The target was the ribonuclease P protein component from Katanobacteria, or possibly one domain of it: MLIKKHRLTTRYEYGKVRRDGTHIPSRFFHLYYLKRYDPTEDTKVGIVVSNKFSKSAPERNHLKRIFREIIRTNFGKIKSGYWIVVHPKFNAKEAKYEKINLDFLKILQKSPFAQEL

The starting binder was a nanobody (VHH) of 124 residues: QVQLVESGGGLVQAGDSLTLSCAASGRISSNYWMGWFRQHPGKEREFVASIRWGYDFTYYADSVKGRFTISRDDVKNMVYLQMNSLKPEDTAVYYCAAMPAGRKLLRPESYLYWGQGTQVTVSS

The predicted pose of the binder on its target:
């Protein structure tokens, strides 16, 4: 499995999702998603932690790692065919992993990108 | 394009274990689910188990949960179904199948590629 093919990597991709995507707010993050034209194409996810969130690079990188792990461990529950961007909120820096993960699972339940049975 | 070939079926007694194998040829994307369906005589194919390729996310039909285990080997391009505590009711033709992760998991019509099937017969 190649994690690279499931990453949003370009300014165009991030811009498209932010501009044209649908917003779902949650307790610890904001999520934006955009359905791709071809639903069989890879779902790609990006995590954005800005300097406004924290001036501390180690803190920003730590939070990115937390959200990457949440995405990685739940990726099987996500349909193909989406671009997704996750923006951690300020309060996520003090939250436990398990609470953020539960918040993400609640968002999946509300989303059109959850793998259907 | 993916071609699927099942093996490992046979005749066993109730309570026995059996492992089915599915060899996939061609490219398999992490956008795919690989799984097993079974067809009882005179009935429609029913979902048994599925695993997300590239991940260890699995889903099982209630009738097999706790007795069957699906697994994968990325290097060998294999999917396995370990069947324990077999019952006569498990007698069926078992099919390996694959679908993109944008379709409904439990529905046979969501699956684009199918193997030829392997017979499992469980005698009492």
């Amino acid at each position: 499995m190649l994690i690279k093919k499931h990453r949003l990597t370009t300014r165009y991709e991030y811009g498209k999702v932010r501009r044209d995507g649908t917003h779902i707010p949650s307790r610890f993050f904001h999520l934006y998603y955009l359905k791709r034209y071809d639903p069989t194409e890879d779902t790609k996810v990006g995590i954005v932690v800005s300097n406004k969130f924290s001036k501390s690079a180690p803190e920003r990188n730590h939070l990115k790692r937390i959200f990457r792990e949440i995405i990685r461990t739940n990726f099987g529950k996500i349909k193909s065919g989406y671009w997704i961007v996750v923006h951690p909120k300020f309060n996520a820096k003090e939250a436990k992993y398990e609470k953020i993960n539960l918040d993400f699972l609640k968002i999946l339940q509300k989303s059109p990108f959850a793998q259907e049975l | 394009q993916v071609q699927l070939v099942e093996s490992g079926g046979g005749l066993v007694q109730a309570g026995d274990s059996l492992t089915l194998s599915c060899a996939a040829s061609g490219r398999i994307s992490s956008n795919y689910w690989m799984g097993w369906f079974r067809q009882h005589p005179g009935k429609e194919r029913e979902f048994v188990a599925s695993i997300r390729w590239g991940y260890d996310f699995t889903y099982y039909a209630d009738s097999v949960k706790g007795r069957f285990t699906i697994s994968r080997d990325d290097v060998k391009n294999m999917v396995y179904l370990q069947m324990n505590s077999l019952k006569p009711e498990d007698t069926a033709v078992y099919y390996c199948a694959a679908m993109p992760a944008g379709r409904k998991l439990l529905r046979p019509e969501s699956y684009l590629y199918w193997g030829q099937g392997t017979q499992v017969t469980v005698s009492s």

The site lay mostly on target loops: Lys5 and His6 near the N-terminus, the region from Pro39 to Asp42, the stretch from helical Phe75 to Ser80, and the C-terminal tail of Gln115, Glu116 and Leu117. At the start, the binder's CDR1 hydrogen-bonded to target Lys5, His6, Asp42 and Gln115. CDR2 lay along target residues 75 to 78, while CDR3 met Ser80 and the tail.

All structures and binding effects described here were computed, and none was measured. Numbering runs sequentially along each chain and follows no antibody scheme. Each variant was made from, and compared with, the best design up to that point, called the parent sequence.

The A101L variant of the binder was predicted to lose affinity. In CDR3, Ala101 had shared a main-chain hydrogen bond with target Ser80. Leucine rested against Ser80 without that bond, and CDR1 lost hydrogen bonds to target Lys5, His6 and Asp42, although binder Tyr55 gained one to His6. The larger side chain may have shifted the binder enough to disturb a different loop.

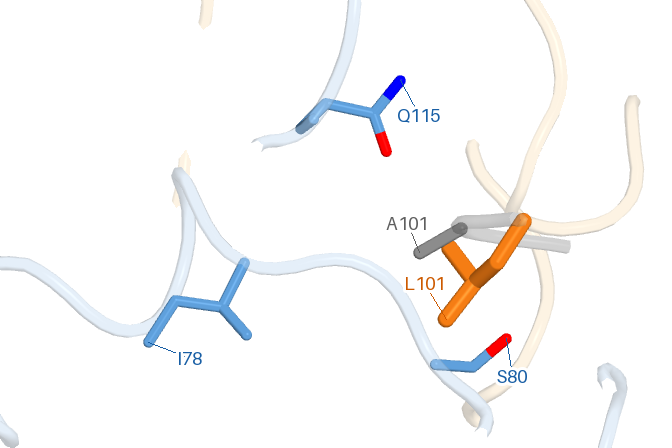
A101L beside target Ile78, Ser80 and Gln115, with the old side chain in gray, the new one in orange and the target's residues in blue. Only one of the repeated predictions is pictured each time, with dashes for its possible hydrogen bonds; the discussion ignores those that don't recur across predictions.

The short version for F57L with G102K: worse predicted binding. Binder Phe57 had lain against target Gly76 and Lys77, and binder Gly102 had only grazed target Lys79, Ser80 and Gln115. The variant could not be placed reliably on the target, so its contacts were unknown. A new lysine near Lys79 might have been repelled, but the effects of the two mutations could not be separated.

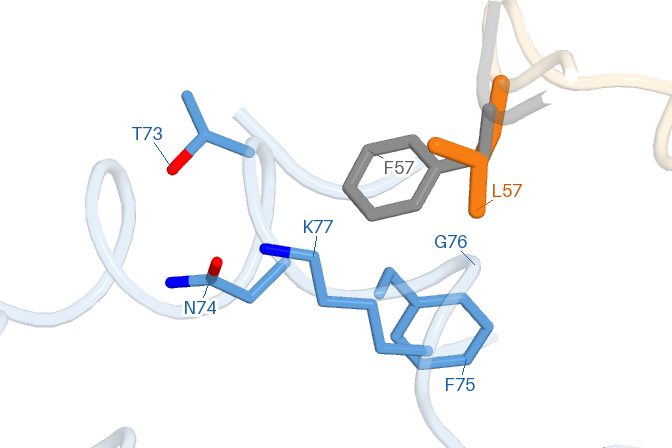
F57L and the target stretch from Thr73 to Lys77.

The variant carrying W33Q, Y59L and A101H was built from the parent sequence. Toward the target, it was predicted to be the weaker binder. Binder Gln33 lost the tryptophan's packing and hydrogen bond with target Gln115, and binder Leu59 hardly reached target Leu117. The new His101 contacted target Lys79, Ser80 and Gln115, but CDR1 again lost hydrogen bonds to target Lys5 and His6. The local gains apparently did not cover the losses elsewhere.

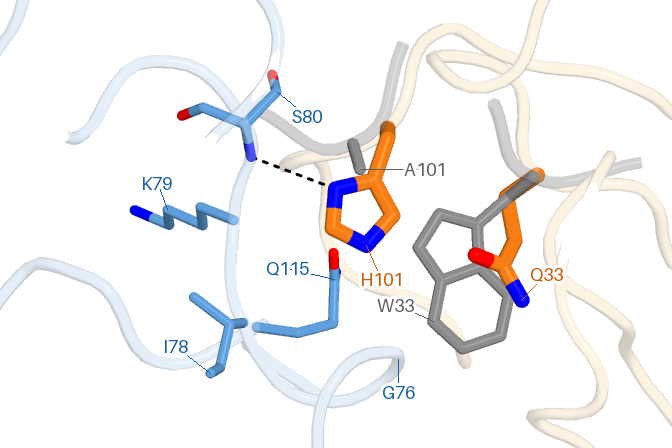
A101H and W33Q near target Lys79, Ser80 and Gln115.

The W33F, G54V and L106I variant roughly kept its predicted affinity, and the parent sequence was retained. Binder Phe33 still leaned on target Gln115 but had no indole NH with which to hydrogen-bond. Binder Ile106 stayed against target Leu117, and position 54 had no lasting contact before or after. Elsewhere, binder Tyr55 picked up target Leu2 and His6, while binder Ser29 let go of target Lys5, so small gains and losses may have cancelled.

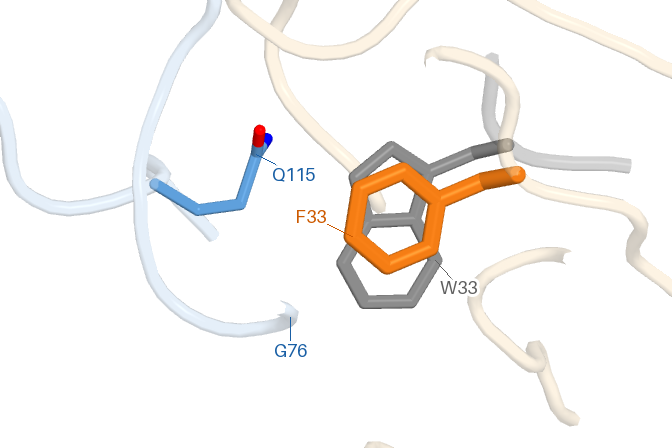
W33F with target Gly76 and Gln115.

For R52N with G102P, the prediction in brief was much worse binding. Binder Arg52 had hydrogen-bonded to the backbone of target Phe75, Gly76 and Ile78, and no dependable pose emerged for the variant. Asparagine was probably too short to reach the same carbonyls. However, replacing flexible glycine with proline could also have distorted CDR3.

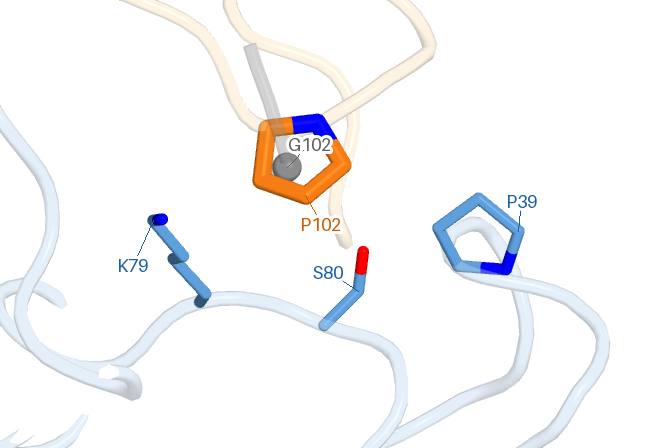
G102P near target Pro39, Lys79 and Ser80.

Built from the same parent sequence, the Y55K and Y59D variant was modelled as by far the weaker binder. The two tyrosines had covered target Phe75 and Leu117, respectively, and the variant had no well-defined position on the target. Charged groups are costly to strip of water beside hydrophobic side chains, which may explain the loss at either position.

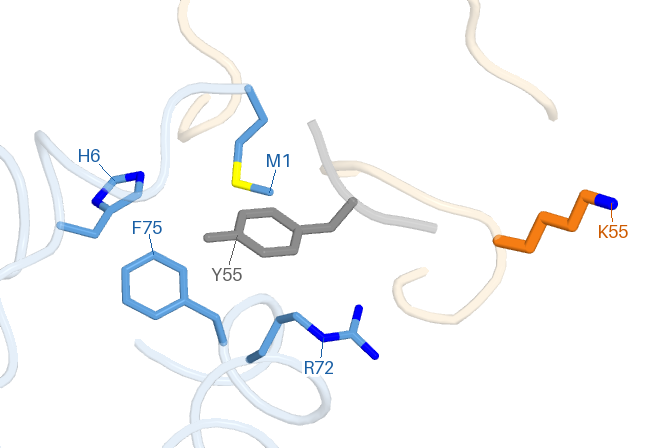
Y55K, laid onto the parent's pose, near target Met1, His6, Arg72 and Phe75.

The P100F and G102F variant gained a great deal of predicted affinity. Binder Pro100 had made no steady contact, and Gly102 only glancing ones. Now Phe100 packed against target Thr40, and Phe102 against target Pro39 and Thr40, although binder Ser29 lost its hydrogen bond to target Lys5. Aromatic rings sit well on proline rings and threonine methyl groups, so the pair probably helped by burying a surface that CDR3 had left unused. This variant became the parent sequence.

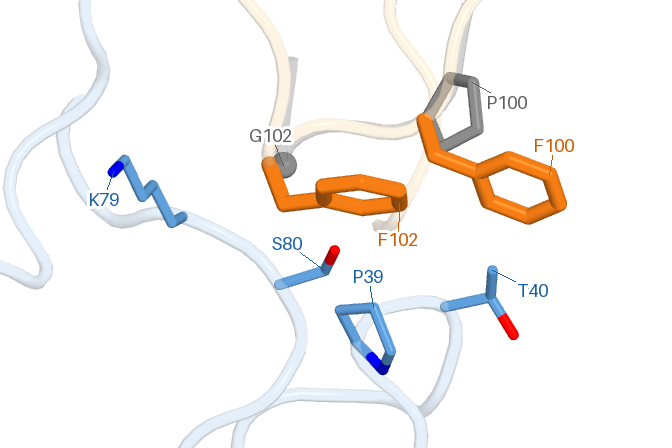
G102F and P100F with target Pro39, Thr40, Lys79 and Ser80.

The short version for L106V: likely no change in predicted binding. Binder Leu106 had packed against target Leu117, which the shorter valine only brushed. That contact seemed to contribute little, perhaps because binder Tyr59 and Leu105 also covered the same residue. The mutation was not carried forward.

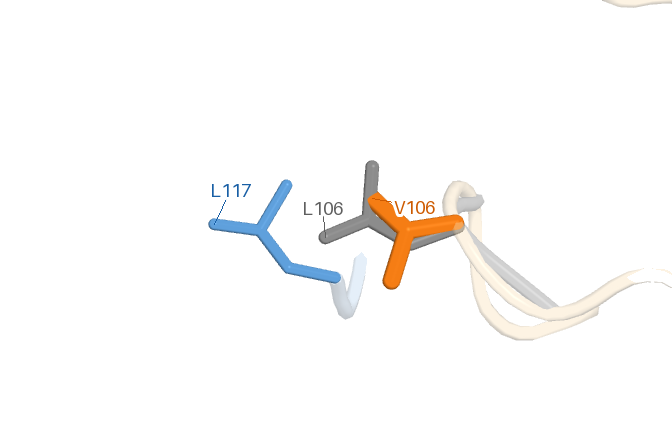
L106V beside target Leu117.

The R52V variant was built from the parent sequence, and it was predicted to be much the weaker binder. In this parent, binder Arg52 hydrogen-bonded to the backbone of target Ile78, whereas valine made only faint contact with target Gly76. Because the mutation came alone, it showed that position 52 mattered in its own right. Exposed loop carbonyls suit a long hydrogen-bond donor, and valine offered neither the reach nor the donor.

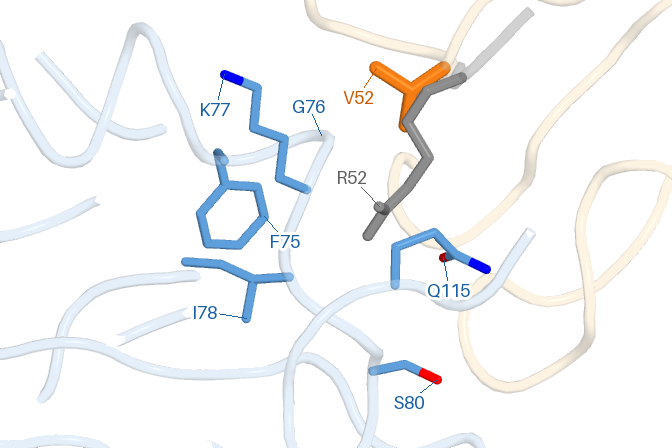
R52V facing target Phe75 to Ile78, with Ser80 and Gln115.

The S30R, Y59Q and F102L variant lost predicted affinity. Binder Arg30 traded the serine's hydrogen bond to target His6 for packing on target Ile3 and His6. Binder Gln59 still touched target Leu117, and binder Leu102 still touched target Pro39 and Thr40, so the contacts gave no clear explanation. A positive charge near target Lys5, or the removal of either aromatic ring, may have been responsible.

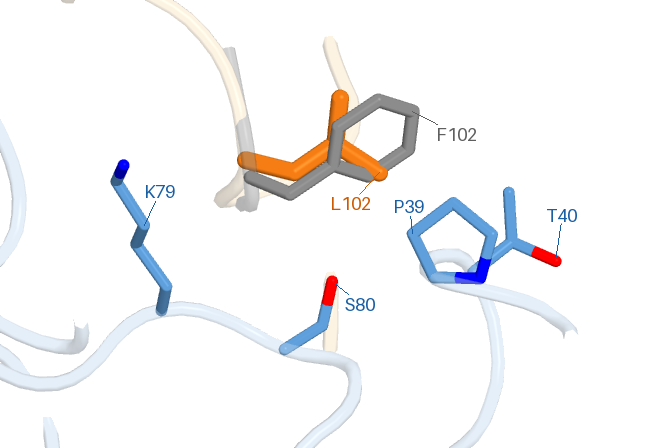
F102L among target Pro39, Thr40, Lys79 and Ser80.

For S30L, R52V and L106M together, the prediction in short was far worse binding. The original residues had engaged target His6, Ile78 and Leu117, respectively, and the variant gave no trustworthy pose to compare. Since R52V had been very damaging alone, it could account for the result, and little could be learned about the other two mutations.

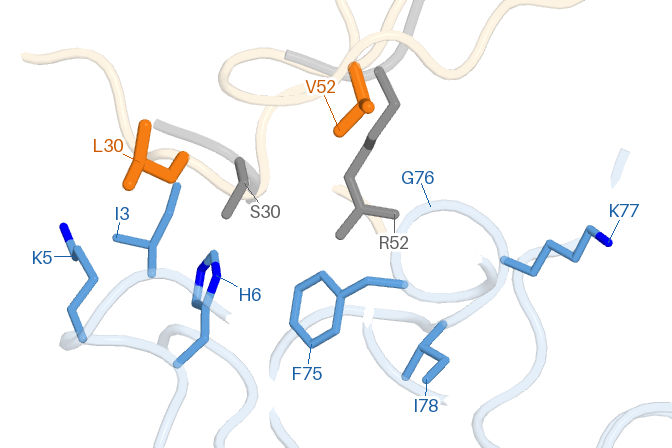
S30L and R52V with target Ile3, Lys5, His6 and Phe75 to Ile78.

The S30D variant, made from the parent sequence, was predicted to be the stronger binder. Binder Asp30 kept the serine's hydrogen bond to target His6, packed against that residue and formed a salt bridge with target Lys5. Binder Asn31 also settled onto target Ser80. These gains apparently outweighed the like charge of nearby target Asp42 and the loss of the main-chain bond between binder Ala101 and target Ser80. S30D joined the parent sequence.

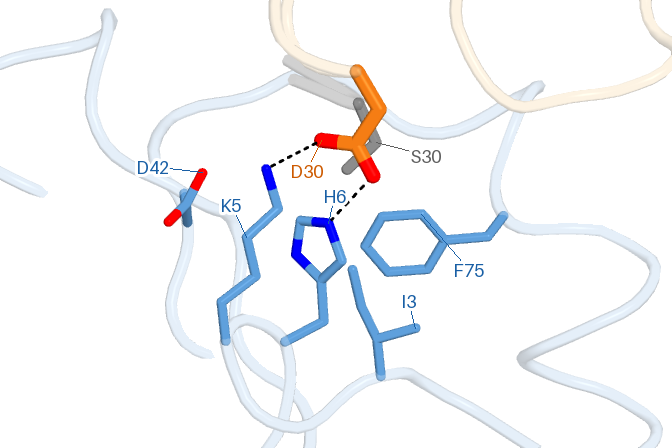
S30D near target Ile3, Lys5, His6 and Asp42.

The A101Q variant suffered a large loss of predicted affinity. Binder Ala101 had only skimmed target Lys79, Ser80 and Gln115. Glutamine packed on the first two and hydrogen-bonded to the third through its backbone, while binder Asn31 came off Ser80. These contacts did not explain so large a loss. Together with A101L, the result suggested that position 101 had little room for a bulky side chain.

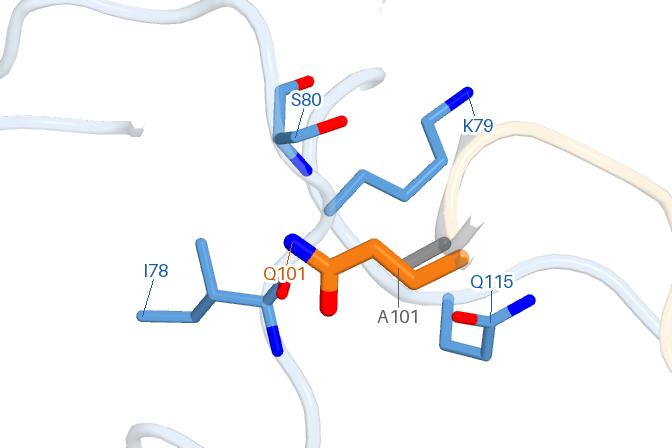
A101Q with target Ile78, Lys79, Ser80 and Gln115.

The short version for N31H, R52L and F57E: much worse expected binding. Binder Asn31 had hydrogen-bonded to target Thr40 and Asp42, binder Arg52 had held the backbone of target Gly76 and Ile78, and binder Phe57 had spread over target Thr73, Asn74, Gly76 and Lys77. No convincing complex emerged for the variant. Leucine, like valine, has no side-chain donor, which made R52L a likely contributor, though not necessarily the only one.

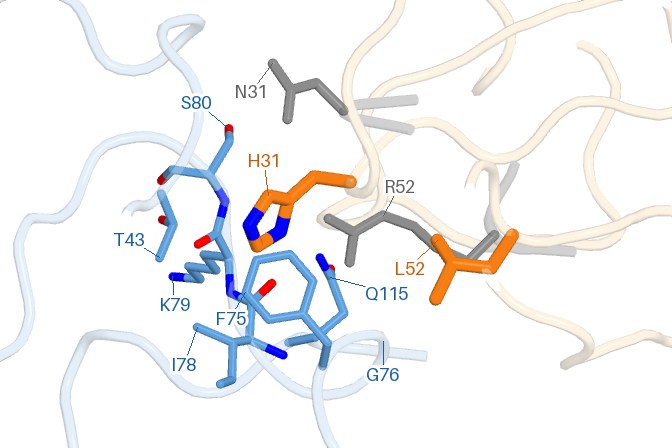
N31H and R52L near target Thr43, Gly76, Ile78 and Ser80.

The R103F and L105D variant was built from the parent sequence. Toward the target, it was computed to be the far weaker binder. Binder Arg103 and Leu105 had used their main chains to hydrogen-bond with target Gln115 and Glu116, and the leucine side chain had rested on target Leu117. The variant's placement was uncertain. Aspartate plausibly suited neither hydrophobic Leu117 nor acidic Glu116, but it was not tested alone.

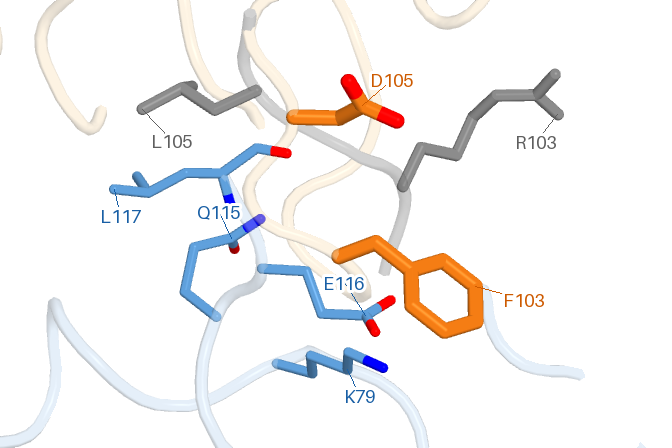
R103F and L105D, laid onto the parent's pose, with target Lys79, Gln115, Glu116 and Leu117.

The Y55E and M99H variant lost much of its predicted affinity. Binder Tyr55 had packed on target Phe75 and Gly76. Glutamate kept the Phe75 contact and hydrogen-bonded to target His6, while binder Asp30 lost its hold on His6 and packed on target Lys5. Binder His99 lacked even the methionine's light touch on target Gln115. The two carboxylates may have competed for His6, and glutamate was probably a poor substitute for a ring beside Phe75.

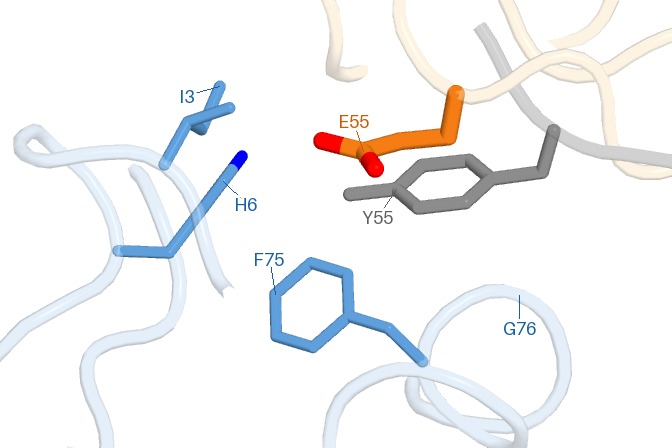
Y55E with target Ile3, His6, Phe75 and Gly76.

For D30P with N31Q, the prediction came down to worse binding. Binder Pro30 still packed on target His6 but gave up the hydrogen bond to it and the salt bridge to target Lys5. Binder Gln31 kept the bond to the backbone of target Thr40, yet merely packed on target Asp42. New hydrogen bonds from binder Arg52 and Phe102 apparently did not make up for the polar contacts lost from CDR1.

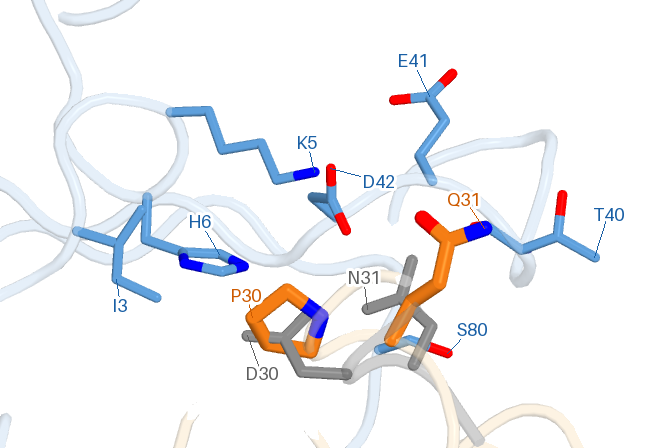
N31Q and D30P near target Lys5, His6, Thr40 and Asp42.

The F57S, A101S and L112E variant was built from the parent sequence and was predicted to be the stronger binder. Binder Ser57 retained only target Gly76 from the phenylalanine's broad contact, and binder position 112 had no steady contact in either form. Binder Ser101 hydrogen-bonded to the backbone of target Ser80 and, through its own backbone, to target Gln115, while binder Phe100 gained packing on Ser80. A small hydroxyl at position 101 was a plausible source of the gain, although no variant isolated it. All three mutations were kept.

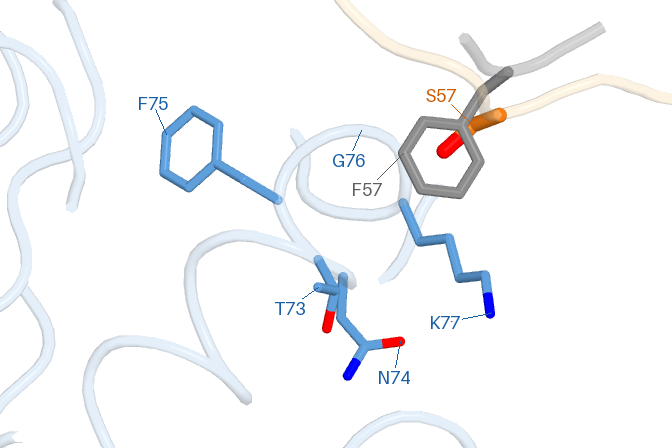
F57S alongside target Thr73 to Lys77.

That variant was the best design overall. It carried S30D, F57S, P100F, A101S, G102F and L112E, had a confidently modelled interface, and was predicted to bind far better than the starting nanobody.

Its sequence was: QVQLVESGGGLVQAGDSLTLSCAASGRISDNYWMGWFRQHPGKEREFVASIRWGYDSTYYADSVKGRFTISRDDVKNMVYLQMNSLKPEDTAVYYCAAMFSFRKLLRPESYEYWGQGTQVTVSS

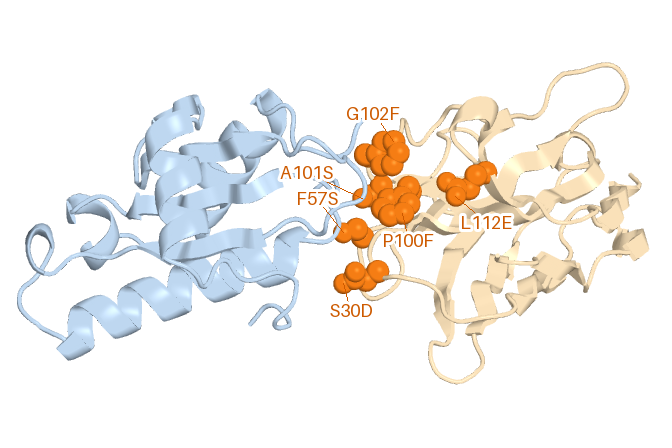
The final complex, with the target in pale blue, the binder in pale orange and the side chains that differ from the start as orange spheres.

Taken together, the predictions favored a binder that engaged this target with all three CDRs. In CDR1, they favored aspartate at position 30 for target Lys5 and His6, supported by Asn31 at target Asp42 and an aromatic ring at position 33 against target Gln115. In CDR2, the clearest need was Arg52, donating hydrogen bonds to the target backbone at Gly76 and Ile78. Tyrosines at binder positions 55 and 59 appeared to suit target Phe75 and Leu117, though they were changed only alongside other mutations. In CDR3, the predictions favored a pair of aromatic rings at positions 100 and 102 over target Pro39 and Thr40, a small residue such as serine between them, and Leu105 along the target's tail. Binder position 106 tolerated valine, and position 57 could do without its ring in at least one combination.

The changes to avoid, on these predictions, were replacing binder Arg52 and putting a bulky side chain at position 101, even one that added contacts. With less certainty, they also argued against charged residues at binder positions 55, 59 and 105, where the target presented hydrophobic side chains.